The target is a fimbrial biogenesis chaperone from Enterobacteriaceae, or possibly one domain of it. Its binding site is formed mainly by β-strands and adjoining loops, with a helix at one edge. The binder is an antibody Fv.

Target sequence: RPTGLNMTLPEAVEKLHWQCHGNTLRAVNPTPLHISLTQLHINGQNVEADMVNPHGERTFTLSQQKVSHIDFNWVDDYGGTNAVNNVPISCY

Starting design: VH: EVQLVQSGAEVKKPGDSLKISCKGSGYTFTDSSIGWVRQKPGKGLEWMGIIVVDLSLTRYSPSSLGQVSISVDKSISTAYLQWSSLKASDTAMYYCARLGDPNPDATSSIYLEYWGQGTLVTVSS VL: QSVLTQPPSVSAAPGQKVTISCSGSNSNIGRHSVSWYQQLPETAPKLLIYENNKRASGIPDRFSGSKSGTSATLGITGLQTGDEADYYCGTLDYSSKSTVFGTGTKVTVL

Numbering runs sequentially along each chain. H: and L: mark the binder's heavy and light chains, and unprefixed residues belong to the target. All structures and outcomes here are model predictions, unconfirmed by measurement.

Initially, CDR-H1 meets Gln39, CDR-H2 covers Thr38, Val75, Tyr78 and Gly79, and CDR-H3 lies along Tyr78 to Ala83. The light chain contacts Asp77 and Tyr78.

## Candidate 1: H:P104T

With H:P104T in CDR-H3, predicted affinity is higher than for the starting design. The proline packs against Ala83, whereas threonine only grazes it. However, H:Asn103 now forms backbone-to-backbone hydrogen bonds with Thr81 and Ala83, and H:Pro102 reaches Asn73. Removing the proline ring probably lets the loop pair with the target strand. This candidate becomes the running best.

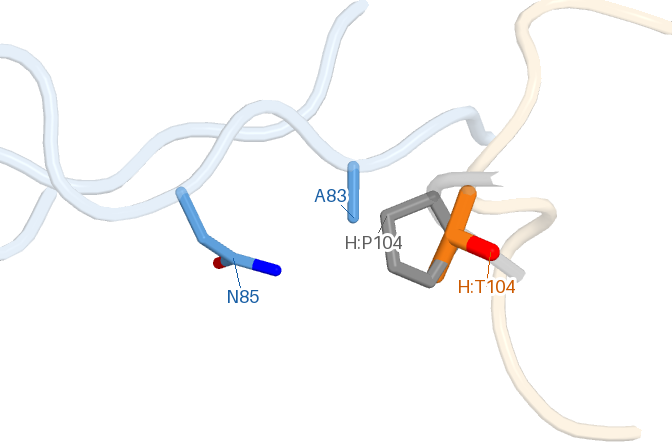
H:P104T near Ala83 and Asn85, with the old side chain gray, the new one orange and target residues blue. The close-ups each come from a single predicted structure, whose polar contacts are dashed; some don't hold up in repeat predictions, and the text doesn't count them.

## Candidate 2: H:I50V/L55A

The CDR-H2 pair H:I50V/L55A is predicted to stabilize the complex. Valine keeps the isoleucine's contact with Gly79, while alanine gives up most of the leucine's packing on Thr38. H:Val52 shifts from Gly79 to Thr81, H:Arg59 gains Gly79, and H:Asp54 loses its hydrogen bond to Thr38. Smaller side chains may let the loop settle differently, though neither replacement can be credited alone. Both are carried forward.

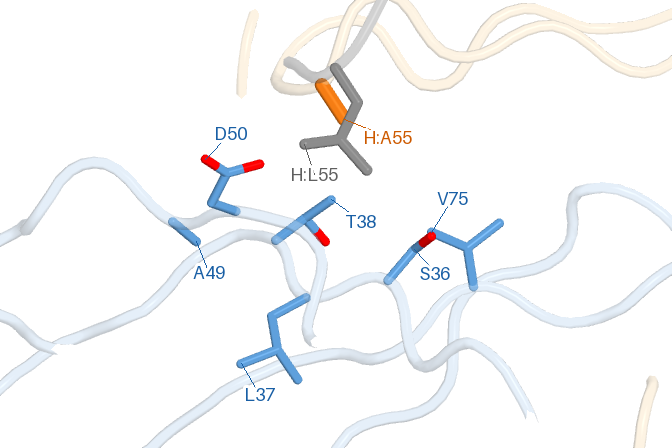
H:L55A beside Ser36, Leu37, Thr38 and Val75.

## Candidate 3: H:D31L/D54S/A55F

Computed binding goes down sharply with H:D31L/D54S/A55F. Leucine packs on Gln39, which H:Asp31 only brushes, and phenylalanine spreads over Ser36 to Thr38, Asp50 and Val75. Serine, however, lacks the hydrogen bonds of H:Asp54 to the side chain and backbone of Gln39, and the H:Thr30 backbone bond to Gln39 also disappears. The added hydrophobic contact apparently cannot repay these polar losses, and the running best stands.

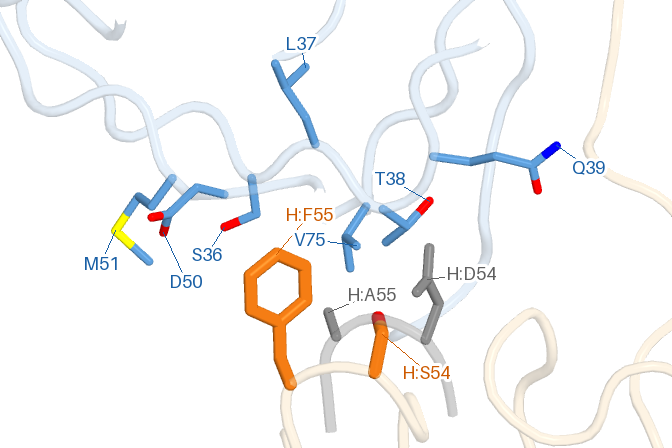
H:D54S/A55F with Ser36 to Gln39, Asp50 and Val75.

## Candidate 4: H:A106G

H:A106G leaves predicted affinity essentially unchanged. The CDR-H3 alanine lightly touches Pro10, Trp74 and Asn82, and glycine makes no persistent contact. The methyl group seems to contribute little, and the replacement is not adopted here.

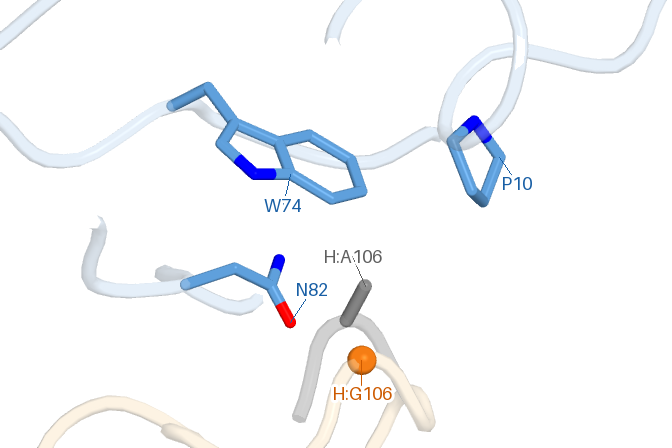
H:A106G near Pro10, Trp74 and Asn82.

## Candidate 5: H:D31K/D54Y/N103Y

H:D31K/D54Y/N103Y is far inferior to the running best by the score. The replacements span all three heavy-chain CDRs and remove the side chains that hydrogen-bond to Gln39 (H:Asp54) and Asn82 (H:Asn103). The model cannot place this binder reliably, so no new contacts are available to explain the result. The candidate is discarded.

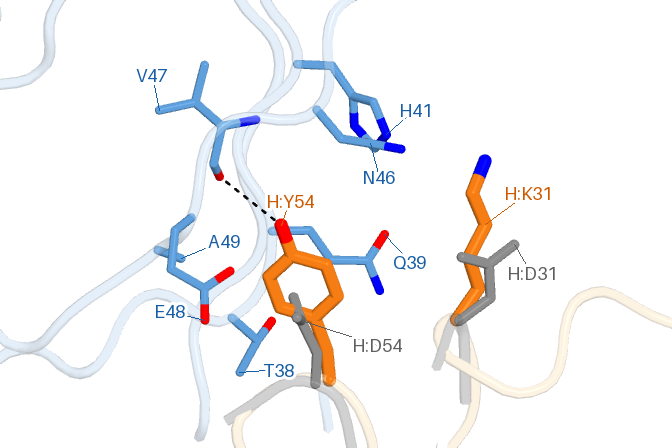
H:D31K/D54Y with Thr38, Gln39, His41 and Asn46 to Ala49.

## Candidate 6: H:N103Q/A106G and L:D93E

Predicted affinity rises with H:N103Q/A106G and L:D93E. Glutamine retains the backbone pairing with Thr81 and Ala83 but drops the asparagine's hydrogen bond to Asn82. The backbones of H:Asp105, H:Gly106 and H:Thr107 now bond to Asn82 instead. H:Val52 gains Thr38, and H:Pro102 leaves Asn73. In CDR-L3, glutamate skims Tyr78 just as aspartate does.

A flexible glycine may help the loop wrap around Asn82, but it brings no gain alone in candidate 4, so the benefit cannot be assigned to one replacement. All three enter the running best.

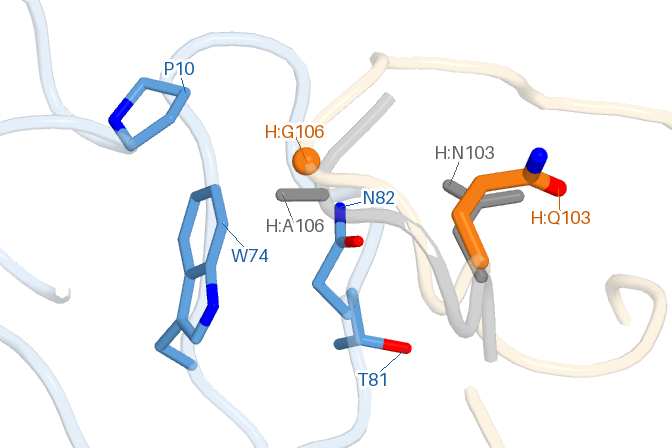
H:N103Q/A106G with Pro10, Trp74, Thr81 and Asn82.

## Candidate 7: H:G106P

H:G106P is predicted to destabilize the complex greatly. Proline packs on Pro10, but the glycine's backbone bond to Asn82 vanishes, along with those of H:Asp105 and H:Thr107. Proline has no amide hydrogen and restricts backbone angles, which probably prevents this turn from forming. Glycine stays.

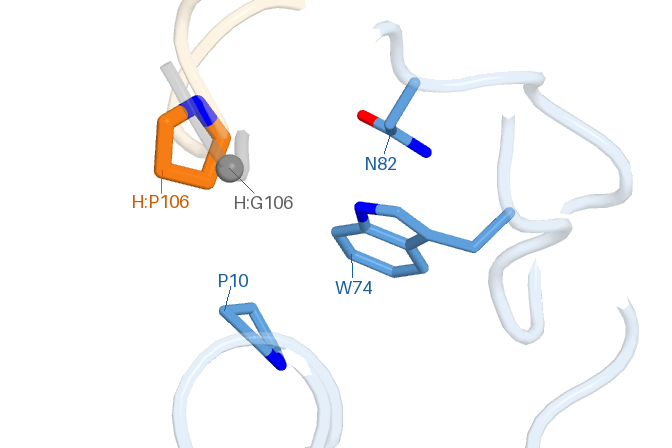
H:G106P beside Pro10, Trp74 and Asn82.

## Candidate 8: H:T104S

With H:T104S, predicted affinity is much lower. Threonine grazes Asn82 and Ala83, and serine grazes Ala83 and Asn85. The larger changes lie elsewhere: H:Gln103 loses its backbone bond to Thr81, and H:Val52 moves from Thr38 and Thr81 to Gly79. Serine keeps the hydroxyl but lacks the β-branch, suggesting that branching helps shape the loop. Threonine is retained.

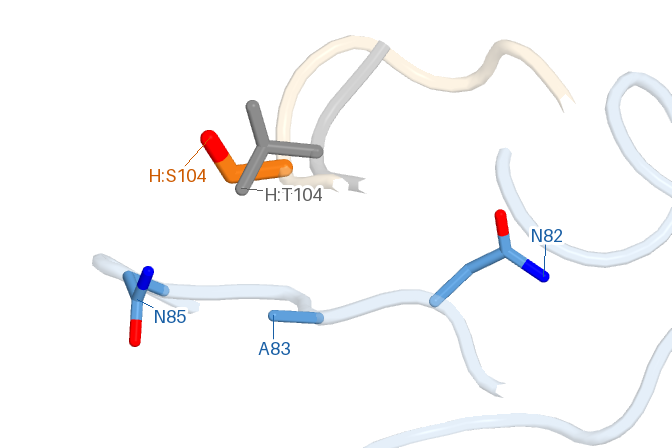
H:T104S near Asn82, Ala83 and Asn85.

## Candidate 9: H:S108M

Predicted affinity falls steeply with H:S108M in CDR-H3. Serine hydrogen-bonds to Asp76 and packs on Tyr78. Methionine packs more widely, on Pro10, Trp74, Asp76 and Tyr78, but has no hydroxyl to offer the carboxylate. H:Asp105 and H:Gly106 also lose their bonds to Asn82, perhaps because the added bulk displaces the loop. The running best keeps serine.

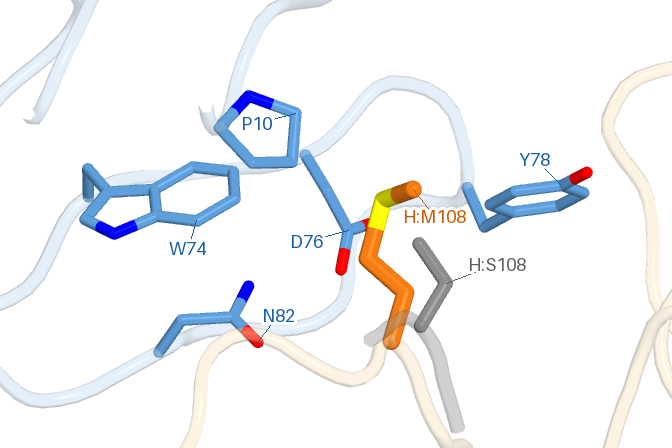
H:S108M among Pro10, Trp74, Asp76, Tyr78 and Asn82.

## Candidate 10: H:T104P

The reversion H:T104P lowers computed binding by a wide margin. Like threonine, proline makes only slight contact with Ala83, but H:Asp105 and H:Gly106 release Asn82, and H:Val52 trades Thr38 for Gly79. As in candidate 1, the ring appears to disfavor the loop shape that fits this strand. The reversion is not kept.

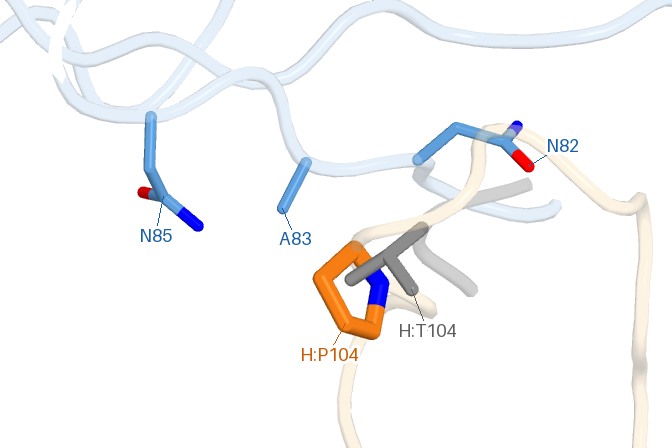
H:T104P with Asn82, Ala83 and Asn85.

## Candidate 11: H:T104Y

By the score, H:T104Y is greatly inferior. Tyrosine packs on Ala83 more fully than threonine does, yet H:Asp105 loses its bond to Asn82, and H:Val52 leaves Thr38 and Thr81. Direct contact at this position seems to matter less than its effect on the surrounding interface. The running best is unchanged.

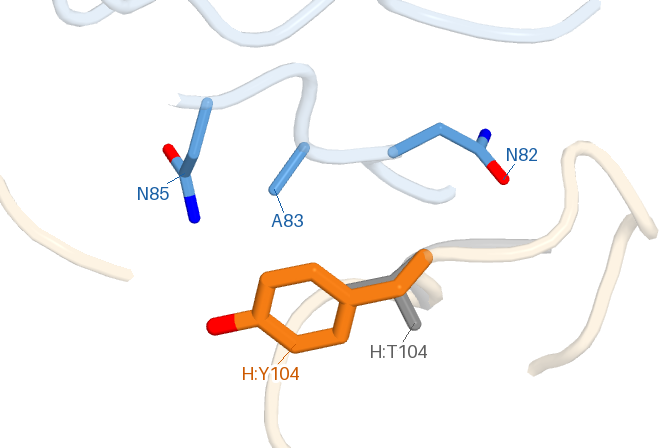
H:T104Y alongside Asn82, Ala83 and Asn85.

## Candidate 12: H:T104D

For H:T104D, predicted affinity is far lower. Aspartate merely brushes Ala83, much like threonine, while the bonds from H:Asp105 and H:Gly106 to Asn82 are lost. Threonine is the only β-branched residue tried here, which supports the inference that it sets the backbone conformation. It remains in place.

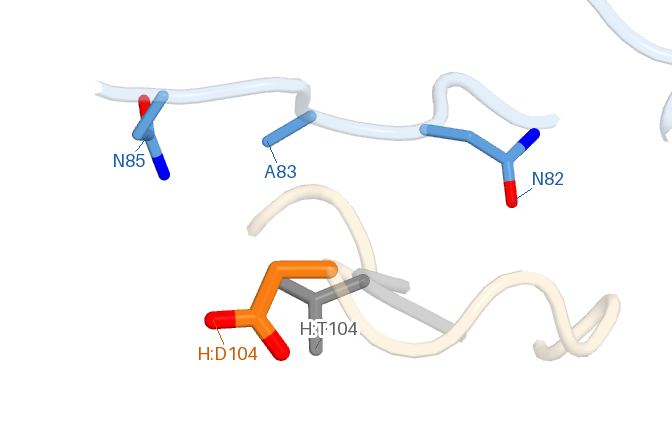
H:T104D next to Asn82, Ala83 and Asn85.

## Candidate 13: H:D54H/A55S/Q103N

Computed binding drops heavily with H:D54H/A55S/Q103N. In the running best, H:Asp54 hydrogen-bonds to both Thr38 and Gln39. Histidine keeps the Thr38 bond but only packs on Gln39 and Glu48, and H:Thr30 loses its bond to Gln39. Serine, like alanine, hardly touches Thr38. Asparagine regains its bond to Asn82, while H:Asp105 and H:Gly106 lose theirs, possibly through competition for the same partner. Either region could account for the decline, and no replacement is kept.

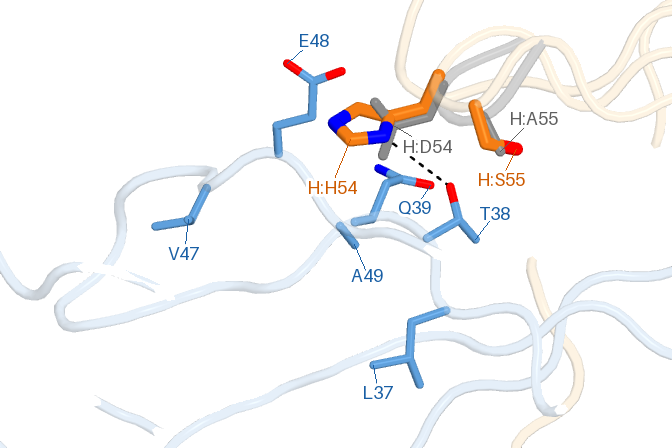
H:D54H/A55S with Leu37 to Gln39 and Val47 to Ala49.

## Candidate 14: H:V52T/D54R/S108L

A large predicted destabilization follows H:V52T/D54R/S108L. Threonine keeps Val75 and bonds to the Gly79 backbone, but gives up the valine's packing on Thr38 and Thr81. Arginine rests on Thr38 and Gln39 without the aspartate's hydrogen bonds. Leucine packs on Pro10, Asp76 and Tyr78 but, like methionine, forfeits the bond to Asp76. The lost polar contacts are a plausible cause, though their shares cannot be separated. The running best stands.

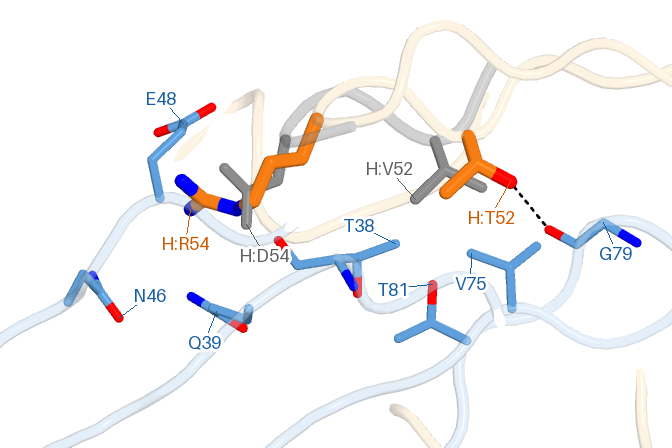
H:V52T/D54R with Thr38, Gln39, Val75, Gly79 and Thr81.

## Candidate 15: H:D31E/L57T

With H:D31E/L57T, predicted affinity stays about level. The longer glutamate in CDR-H1 packs on Gln39, while threonine in CDR-H2 loses most of the leucine's contact with Val75. The effects may both be small, or they may cancel. Neither replacement is carried forward.

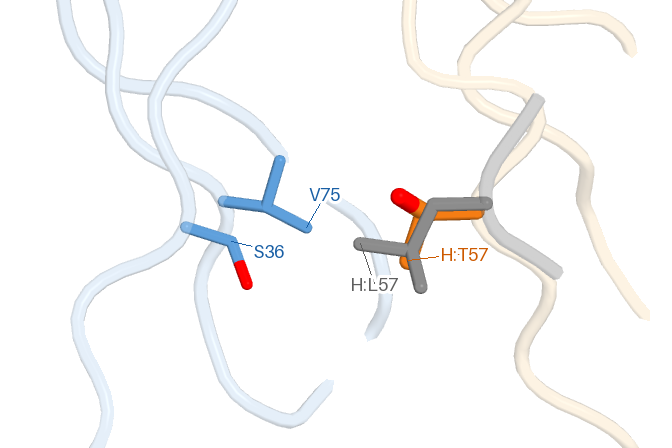
H:L57T beside Ser36 and Val75.

## The final design and the target's preferences

Candidate 6 is the best overall, carrying H:I50V/L55A/N103Q/P104T/A106G and L:D93E. Its predicted affinity is far higher than that of the starting design, and its interface is modelled with confidence.

Final design: VH: EVQLVQSGAEVKKPGDSLKISCKGSGYTFTDSSIGWVRQKPGKGLEWMGVIVVDASLTRYSPSSLGQVSISVDKSISTAYLQWSSLKASDTAMYYCARLGDPQTDGTSSIYLEYWGQGTLVTVSS VL: QSVLTQPPSVSAAPGQKVTISCSGSNSNIGRHSVSWYQQLPETAPKLLIYENNKRASGIPDRFSGSKSGTSATLGITGLQTGDEADYYCGTLEYSSKSTVFGTGTKVTVL

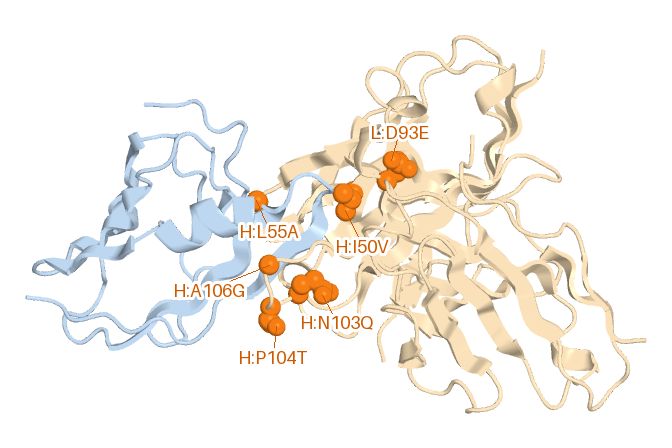
The whole final complex, with the target pale blue, the binder pale orange and the side chains that differ from the start as orange spheres.

Above all, the predictions favor a CDR-H3 whose backbone pairs with Thr81 and Ala83 and wraps around Asn82. This goes with glutamine at H:103, threonine at H:104 and glycine at H:106. A small hydroxyl side chain at H:108 suits Asp76.

In CDR-H2, they favor aspartate at H:54 for hydrogen bonds to Thr38 and Gln39, although it is only ever replaced alongside other residues. Compact aliphatic side chains at H:50 and H:52 cover Gly79, Thr38, Val75 and Thr81, with alanine at H:55. H:Arg59, H:Ile110, L:His32, L:Leu92 and L:Lys97 surround Tyr78, but no candidate tests them.

The predictions disfavor proline at H:104 or H:106, serine, tyrosine or aspartate at H:104, and long hydrophobic side chains at H:108. More generally, extra packing at this site is not predicted to repay the loss of hydrogen bonds to Gln39, Asp76 or Asn82.